# A nanobody against Immunity protein 50

The nanobody covers a patch of strands and loops on Immunity protein 50, from a polymorphic toxin system of an unclassified Sphingobacterium. The patch combines acidic side chains with polar groups, exposed leucines and isoleucines, and a tyrosine.

Target: MKRIKNVENITSIYSTWKPSDIAFVKSLEWSIQNVVMVFYCQLRESVDGWPNTSEDFFEVSIIFENISSFKLDFSSAGLQLISGFDILDISDNGLEKINFQIEDYENDSINFCCEEVEINEVSNPVKISIG

Starting binder: QVQLVESGGGLVQAGGSLRLSCGASGTISLILRFGWYRQASGKQRELVASINLHGGTYYADSVKGRFTISRDNAKNTVYLQMNSLKPEDTAVYYCKARILSDPELYDYWGQGTQVTVSS

Predicted structure:
């Protein structure tokens, strides 16, 4: 079984955090076979009406290494909502260098596989401006 | 090639229960996620519930607490237990499977099963 590297950087602060607490894509940088994404996260249990832009978010920077089958379908209407974000460990299925599947199961805005997932940084709470 | 077949739909009185099943057959590698969607007449198809490879579940707010999704990986089958049914649950219910056939991801849909809830 493969583990998300440094997931404790999130869970030591937000012990109930799940990938489905990712609400918005703040930024995306693609370099050859790697993608770094910064997300705005908000615990679903901590707010009424998730995501609640009147309440704080925290940023999580995640590195996805050795991407395959990358599909992206983002709208142009401000911050990209990802309402069904999931990171699946599929490493026990005998697929060479395909250990994780990343998806938006609700709206299909993102879907890909990768070899490694690493939590890079977790921010202090921030307010976001939607415009 | 994969085929999904739903069963278990029908007519039921409000407050009743139904259990939907969807079996996947054909050349099946790895089913990453099953989903149940529904489409009421004149409305857009909506996600009702989904379940990932590890049993993690999602439910639409309108069905939370009343519907339960489950899967049997040995049989490549997904179930939707629908309790406390309401007339607004009336719709065609579709099964969806997302399957990894290395290196590609494919989505397959069933043909749907009608659920009608009478008052």
């Amino acid at each position: 079984m493969k583990r998300i590297k440094n997931v404790e950087n999130i869970t030591s602060i937000y012990s109930t955090w799940k990938p489905s607490d990712i609400a918005f894509v703040k930024s995306l940088e693609w370099s050859i076979q790697n993608v770094v994404m910064v997300f705005y996260c908000q615990l679903r249990e901590s707010v009424d009406g998730w995501p609640n832009t009147s309440e704080d978010f925290f940023e999580v920077s995640i590195i996805f290494e050795n991407i395959s089958s990358f599909k992206l379908d983002f709208s142009s209407a401000g911050l990209q909502l990802i309402s069904g974000f999931d990171i699946l460990d599929i490493s026990d299925n005998g697929l060479e260098k395909i250990n994780f599947q990343i998806e938006d199961y609700e709206n299909d805005s993102i879907n890909f596989c990768c070899e490694e997932v690493e939590i890079n940084e977790v921010s202090n709470p921030v307010k976001i401006s939607i415009g | 090639q994969v085929q999904l077949v739903e069963s278990g739909g029908g007519l039921v009185q409000a407050g009743g229960s139904l259990r939907l099943s969807c079996g996947a057959s054909g050349t099946i590698s790895l089913i990453l996620r099953f989903g149940w969607y529904r489409q009421a007449s004149g409305k857009q198809r909506e996600l009702v519930a989904s379940i990932n490879l590890h049993g993690g579940t999602y439910y639409a707010d309108s069905v939370k607490g009343r519907f339960t999704i489950s899967r049997d990986n040995a049989k490549n089958t997904v179930y939707l237990q629908m309790n406390s049914l309401k007339p607004e649950d009336t719709a065609v219910y579709y099964c969806k499977a997302r399957i990894l056939s290395d290196p590609e991801l494919y989505d397959y849909w069933g043909q749907g099963t009608q659920v009608t809830v009478s008052s």

Numbering runs sequentially along each chain, without an antibody numbering scheme. Structures and outcomes alike are computed rather than measured, with the effect of each sequence change inferred from a predicted interface. Replacements are always in the binder, and each variant is compared with the template, the best design so far.

## 1. R98K

Binder R98, in CDR3, forms salt bridges with target E103 and D108. With R98K, predicted affinity increases, and the variant becomes the template. Lysine keeps the bridge to D108, rests against E103 and adds a hydrogen bond to target N111. Its smaller charged tip may fit better among these groups.

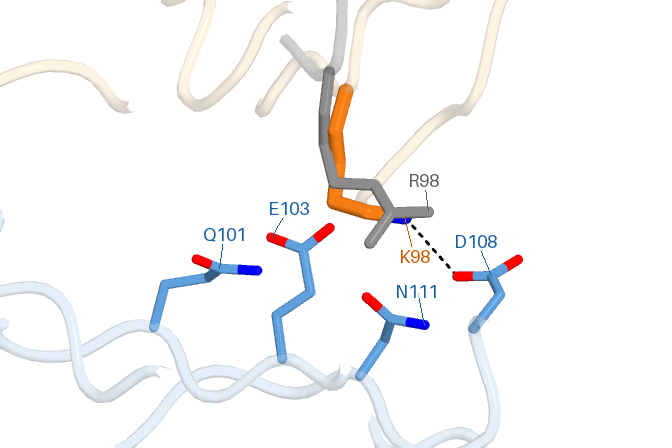
R98K beside target Q101, E103, D108 and N111, with the old side chain gray, the new one orange and target residues blue. The close-ups each come from a single predicted structure, whose polar contacts are dashed; the text counts only contacts that most of the models share.

## 2. S50R/Y58V

In CDR2, S50 grazes target Y105, while Y58 lies against it. With S50R/Y58V, the binder is predicted to bind far less avidly, and the template stays. No reliable binding pose emerges. Crowding by arginine or loss of the aromatic ring could be responsible.

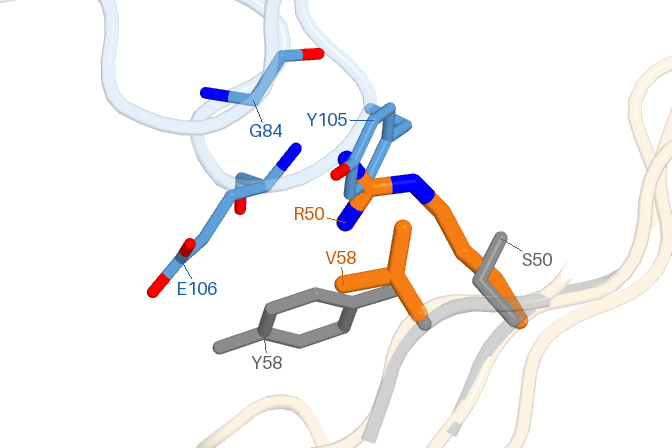
S50R/Y58V laid onto the earlier design's pose, with target G84, Y105 and E106.

## 3. P103G

Binder P103, in CDR3, hydrogen-bonds through its backbone to target S69. By the model's reckoning, P103G is a stronger binder, and it joins R98K in the template. Glycine keeps that bond, while binder D102 leaves target L95. No new contact explains the gain, though a more flexible loop may settle more comfortably.

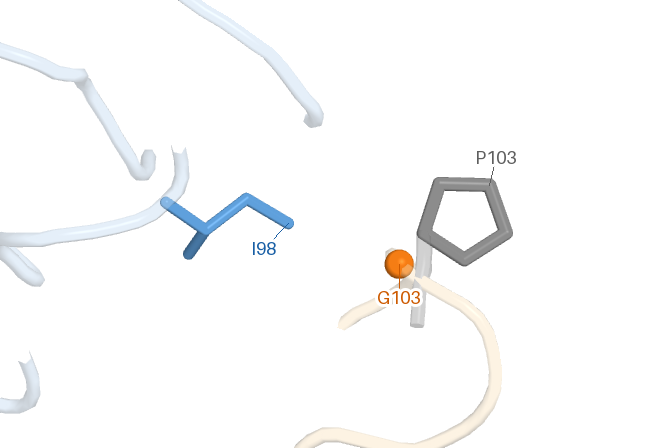
P103G with target I98.

## 4. S50L

Binder S50 makes only a glancing contact with target Y105. The S50L variant is dropped, as it is predicted to bind worse. Leucine does pack against Y105, but binder R33 shifts from that ring toward target E103, and binder N52 loses its hydrogen bond to target D86. The added bulk seems to disturb its neighbours.

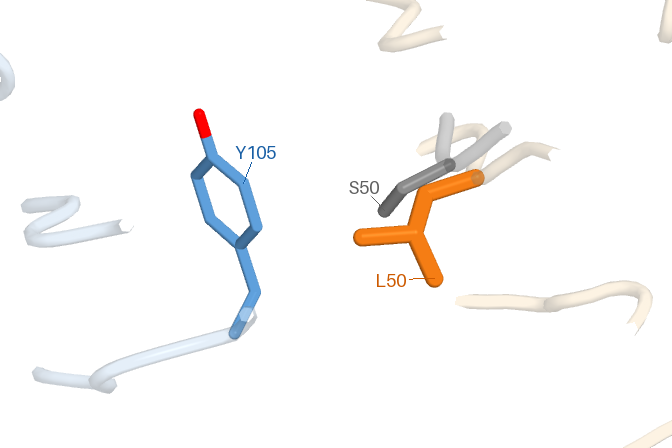
S50L beside target Y105.

## 5. L105I

Binder L105, in CDR3, nestles against target S69, Q101, N111, F112 and C113. The L105I variant is expected to bind less tightly, so leucine stays. Isoleucine only brushes the surface, and binder K98 loses its bond to N111. Branching nearer the backbone probably gives the wrong shape for this spot.

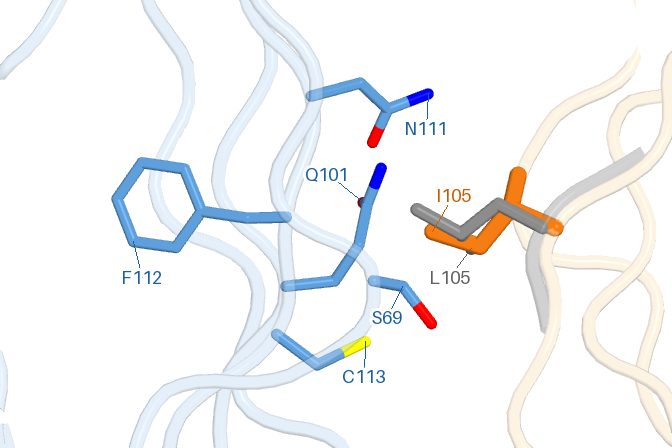
L105I among target S69, Q101, N111, F112 and C113.

## 6. Y58F/K98H

Binder Y58 lies against target Y105 and E106 and hydrogen-bonds to E106. Binder K98 bridges to target E103 and D108 and hydrogen-bonds to N111. With Y58F/K98H, predicted affinity rises, and both replacements enter the template alongside P103G.

Phenylalanine keeps the packing without the hydroxyl, and histidine hydrogen-bonds to D108 and N111. In CDR1, L30 and L32 gain contacts with target L95 and I90, respectively, although R33 loses its bridge to target D86. Neither replacement can be credited alone, but the pair does without the old salt bridges at 98.

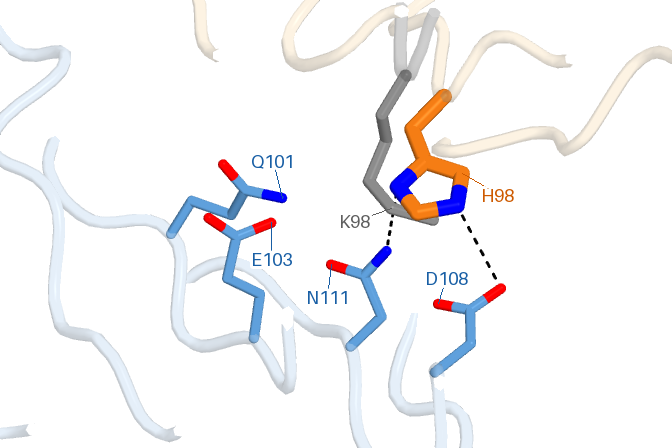
K98H with target Q101, E103, D108 and N111.

## 7. F58H

Binder F58 rests on target Y105 and E106. With F58H, the binder is predicted to bind less avidly, and the template is unchanged. Histidine keeps Y105 but lets go of E106, and binder L105 loses its backbone bonds to target S69 and K71. A smaller, more polar ring probably covers this surface less well.

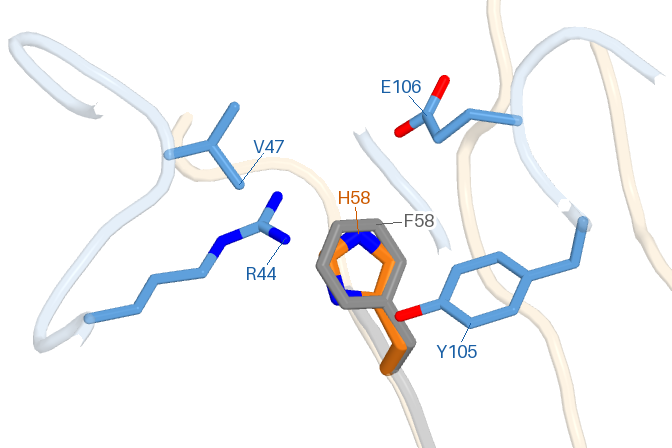
F58H with target R44, V47, Y105 and E106, the old binder laid onto the new pose.

## 8. F58H/D107S

Binder F58 contacts target Y105 and E106, while D107, in CDR3, sits near the like charge of target D108. The model makes F58H/D107S a much weaker binder, and it is set aside. Histidine packs against and hydrogen-bonds to Y105, but serine finds no lasting partner. The loss exceeds that of F58H alone, which suggests that D107S contributes.

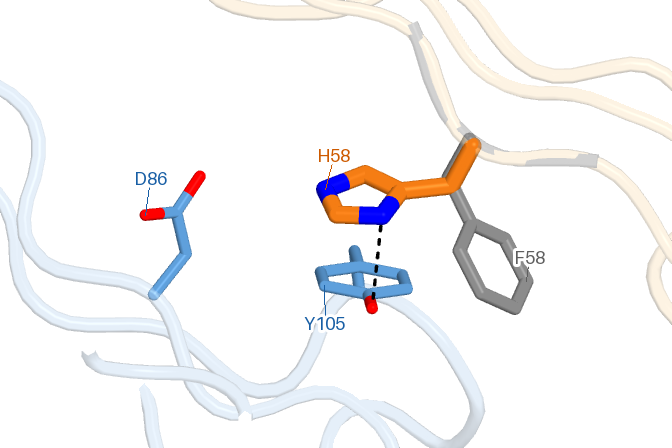
F58H with target D86 and Y105, the old binder laid onto the new pose.

## 9. D107S

Here binder D107, the acid near target D108, is replaced alone. The D107S variant is discarded, with far worse predicted binding. Serine makes no steady contact, binder H98 loses its bond to target N111, and binder L30 and L32 leave target L95 and I90. Removing an apparent repulsion does not help, perhaps because the aspartate supports the shape of CDR3.

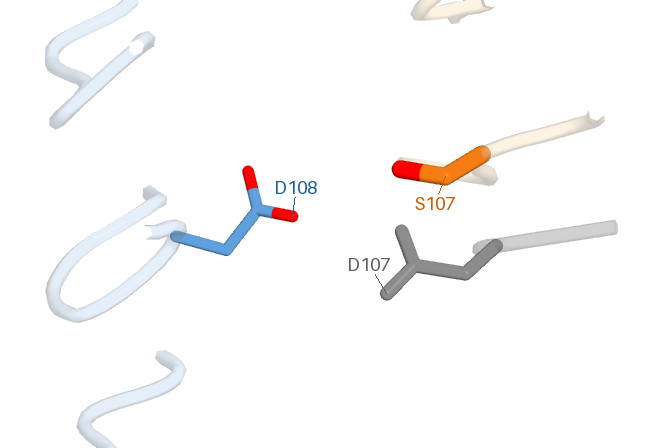
D107S near target D108.

## 10. E104I

Binder E104, in CDR3, hydrogen-bonds to target S69. The E104I variant is expected to bind about as well as the template, which is retained. Isoleucine merely skims S69, while binder D107 gains a salt bridge to target K71. Either the lost bond matters little or the new bridge offsets it.

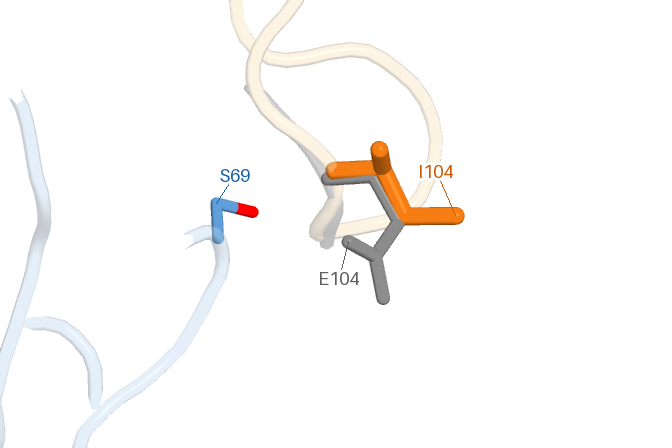
E104I beside target S69.

## 11. R33S

Binder R33, in CDR1, forms a salt bridge with target E103 and lies against target Y105. With R33S, predicted affinity falls sharply, and arginine stays. Serine holds no target residue steadily, and binder L105 loses its backbone bond to target K71. A short, neutral side chain apparently replaces neither the charge nor the packing.

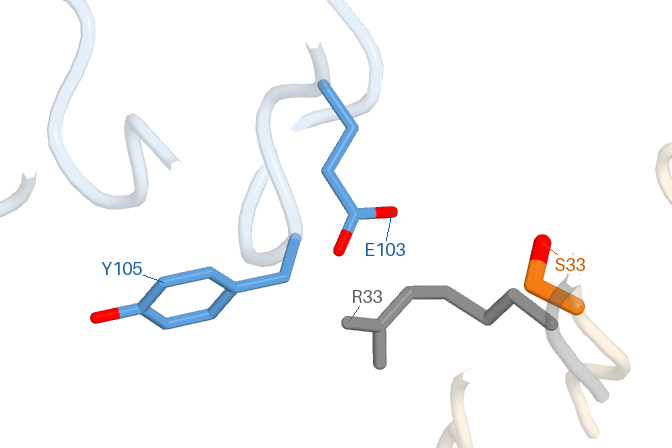
R33S with target E103 and Y105.

## 12. F58K

The ring of binder F58 covers target Y105 and E106. With F58K, the binder is expected to bind far less avidly, so phenylalanine remains. Lysine forms a salt bridge with E106 but abandons Y105, and binder framework residue L47 loses E106. An exposed ion pair seems a poor trade for aromatic packing.

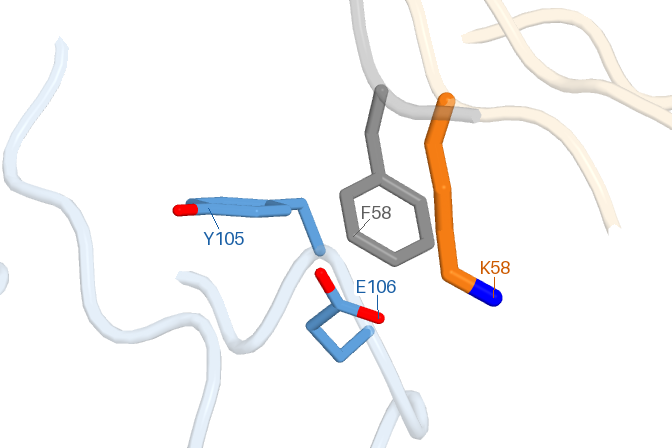
F58K beside target Y105 and E106.

## 13. N52D/H98K

Binder N52, in CDR2, rests on target L88, and H98 hydrogen-bonds to target D108 and N111. By the model's reckoning, N52D/H98K is a weaker binder, and neither replacement is kept. Aspartate still touches L88 but brings negative charge close to target D86. Lysine bridges to D108 without bonding to N111. Repulsion, the lost bond or both could explain the decline.

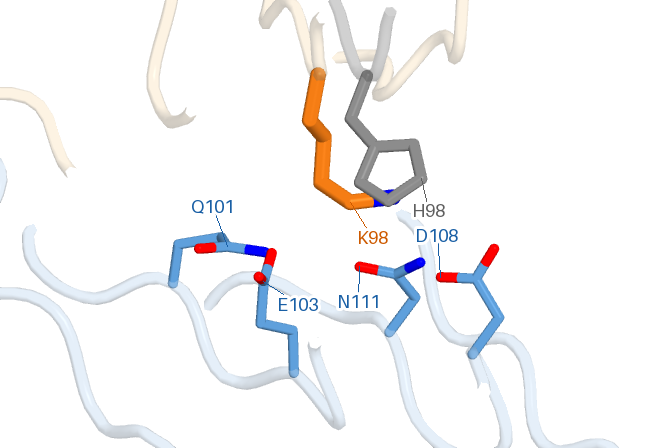
H98K with target Q101, E103, D108 and N111.

## 14. H98E/E104Q

Binder H98 bonds to target D108 and N111, and binder E104 to target S69. The H98E/E104Q variant is left behind, with worse predicted binding. Glutamate hydrogen-bonds to target Q101 and N111 but sits near the acidic E103 and D108, while glutamine hardly reaches S69. Since position 104 tolerates isoleucine, repulsion at 98 is the likelier cause, though it is not isolated here.

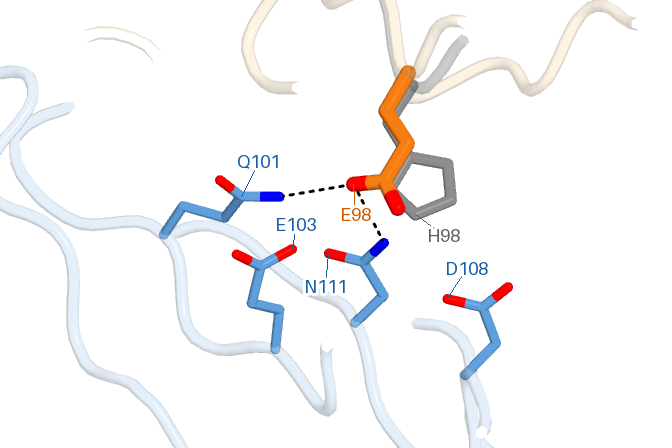
H98E among target Q101, E103, D108 and N111.

## 15. R33H

Binder R33 pairs with target E103 and leans on target Y105. The R33H variant is predicted to bind much less tightly, and the template stands. Histidine offers E103 a hydrogen bond but loses Y105, and the backbone bond from binder L105 to target K71 disappears. It is probably too short and too weakly charged to substitute.

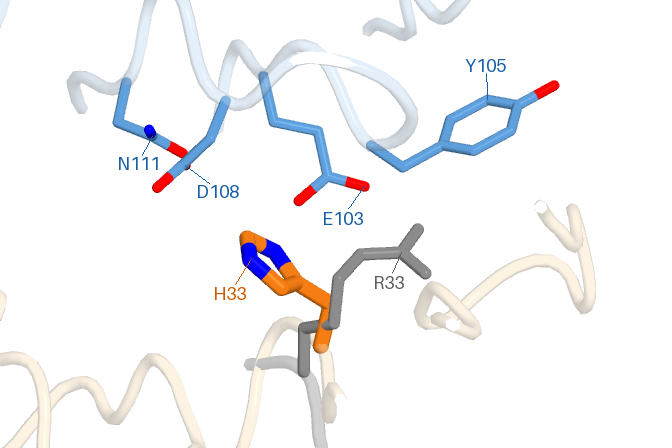
R33H with target E103, Y105, D108 and N111.

## 16. R33K

Binder R33 again starts with its bridge to target E103 and its contact with target Y105. With R33K, modelled affinity drops steeply, and the replacement is not adopted. Lysine bridges to both E103 and target D108, yet no longer packs against Y105. Charge alone is thus insufficient in the model. All three replacements at 33 lose the tyrosine contact, which suggests that arginine's long reach and flat guanidinium group matter.

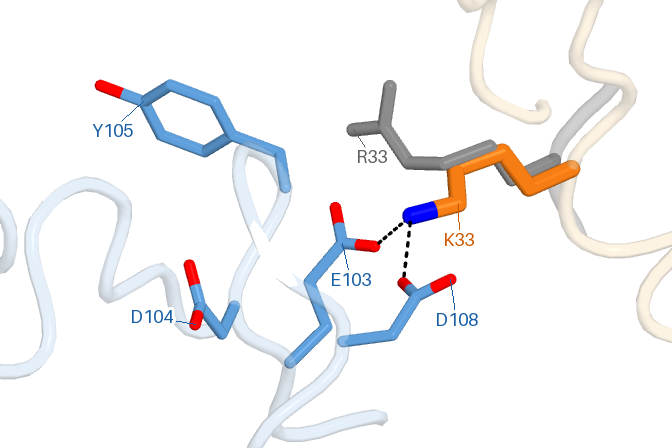
R33K with target E103, D104, Y105 and D108.

## The resulting design

The best design is variant 6, which carries Y58F/R98H/P103G relative to the start. Its modelled interface is confident, and it is predicted to bind far better than the starting nanobody.

Final binder: QVQLVESGGGLVQAGGSLRLSCGASGTISLILRFGWYRQASGKQRELVASINLHGGTFYADSVKGRFTISRDNAKNTVYLQMNSLKPEDTAVYYCKAHILSDGELYDYWGQGTQVTVSS

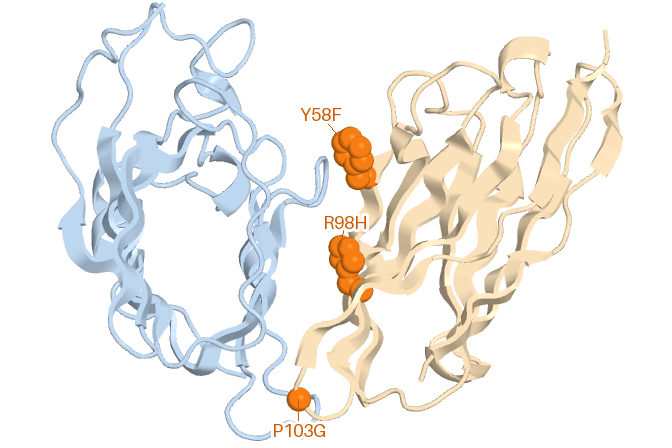
The whole final complex, with the target pale blue, the binder pale orange and the side chains that differ from the start as orange spheres.

## What this target wants

The predictions favor a binder that engages target Y105 and the acids around it. That calls for arginine at binder position 33, pairing with E103 while touching Y105, and a large aromatic ring at 58, covering Y105 and E106. A small residue at 50 appears to leave them room.

In CDR3, the predictions favor glycine at 103, leucine at 105 and aspartate at 107, while 104 is more forgiving. Histidine at 98, selected together with F58, hydrogen-bonds to target D108 and N111. Binder L30, L32, L47, H54, K96 and L100 also make contacts, but their preferences are untested.

The predictions argue against added bulk at 50, against histidine or lysine at 58 and, less certainly, against acids at 52 or 98. They also warn against judging by charge alone, since new salt bridges at 33 and 58 do not make up for lost packing, and removing the like charge at 107 is costly.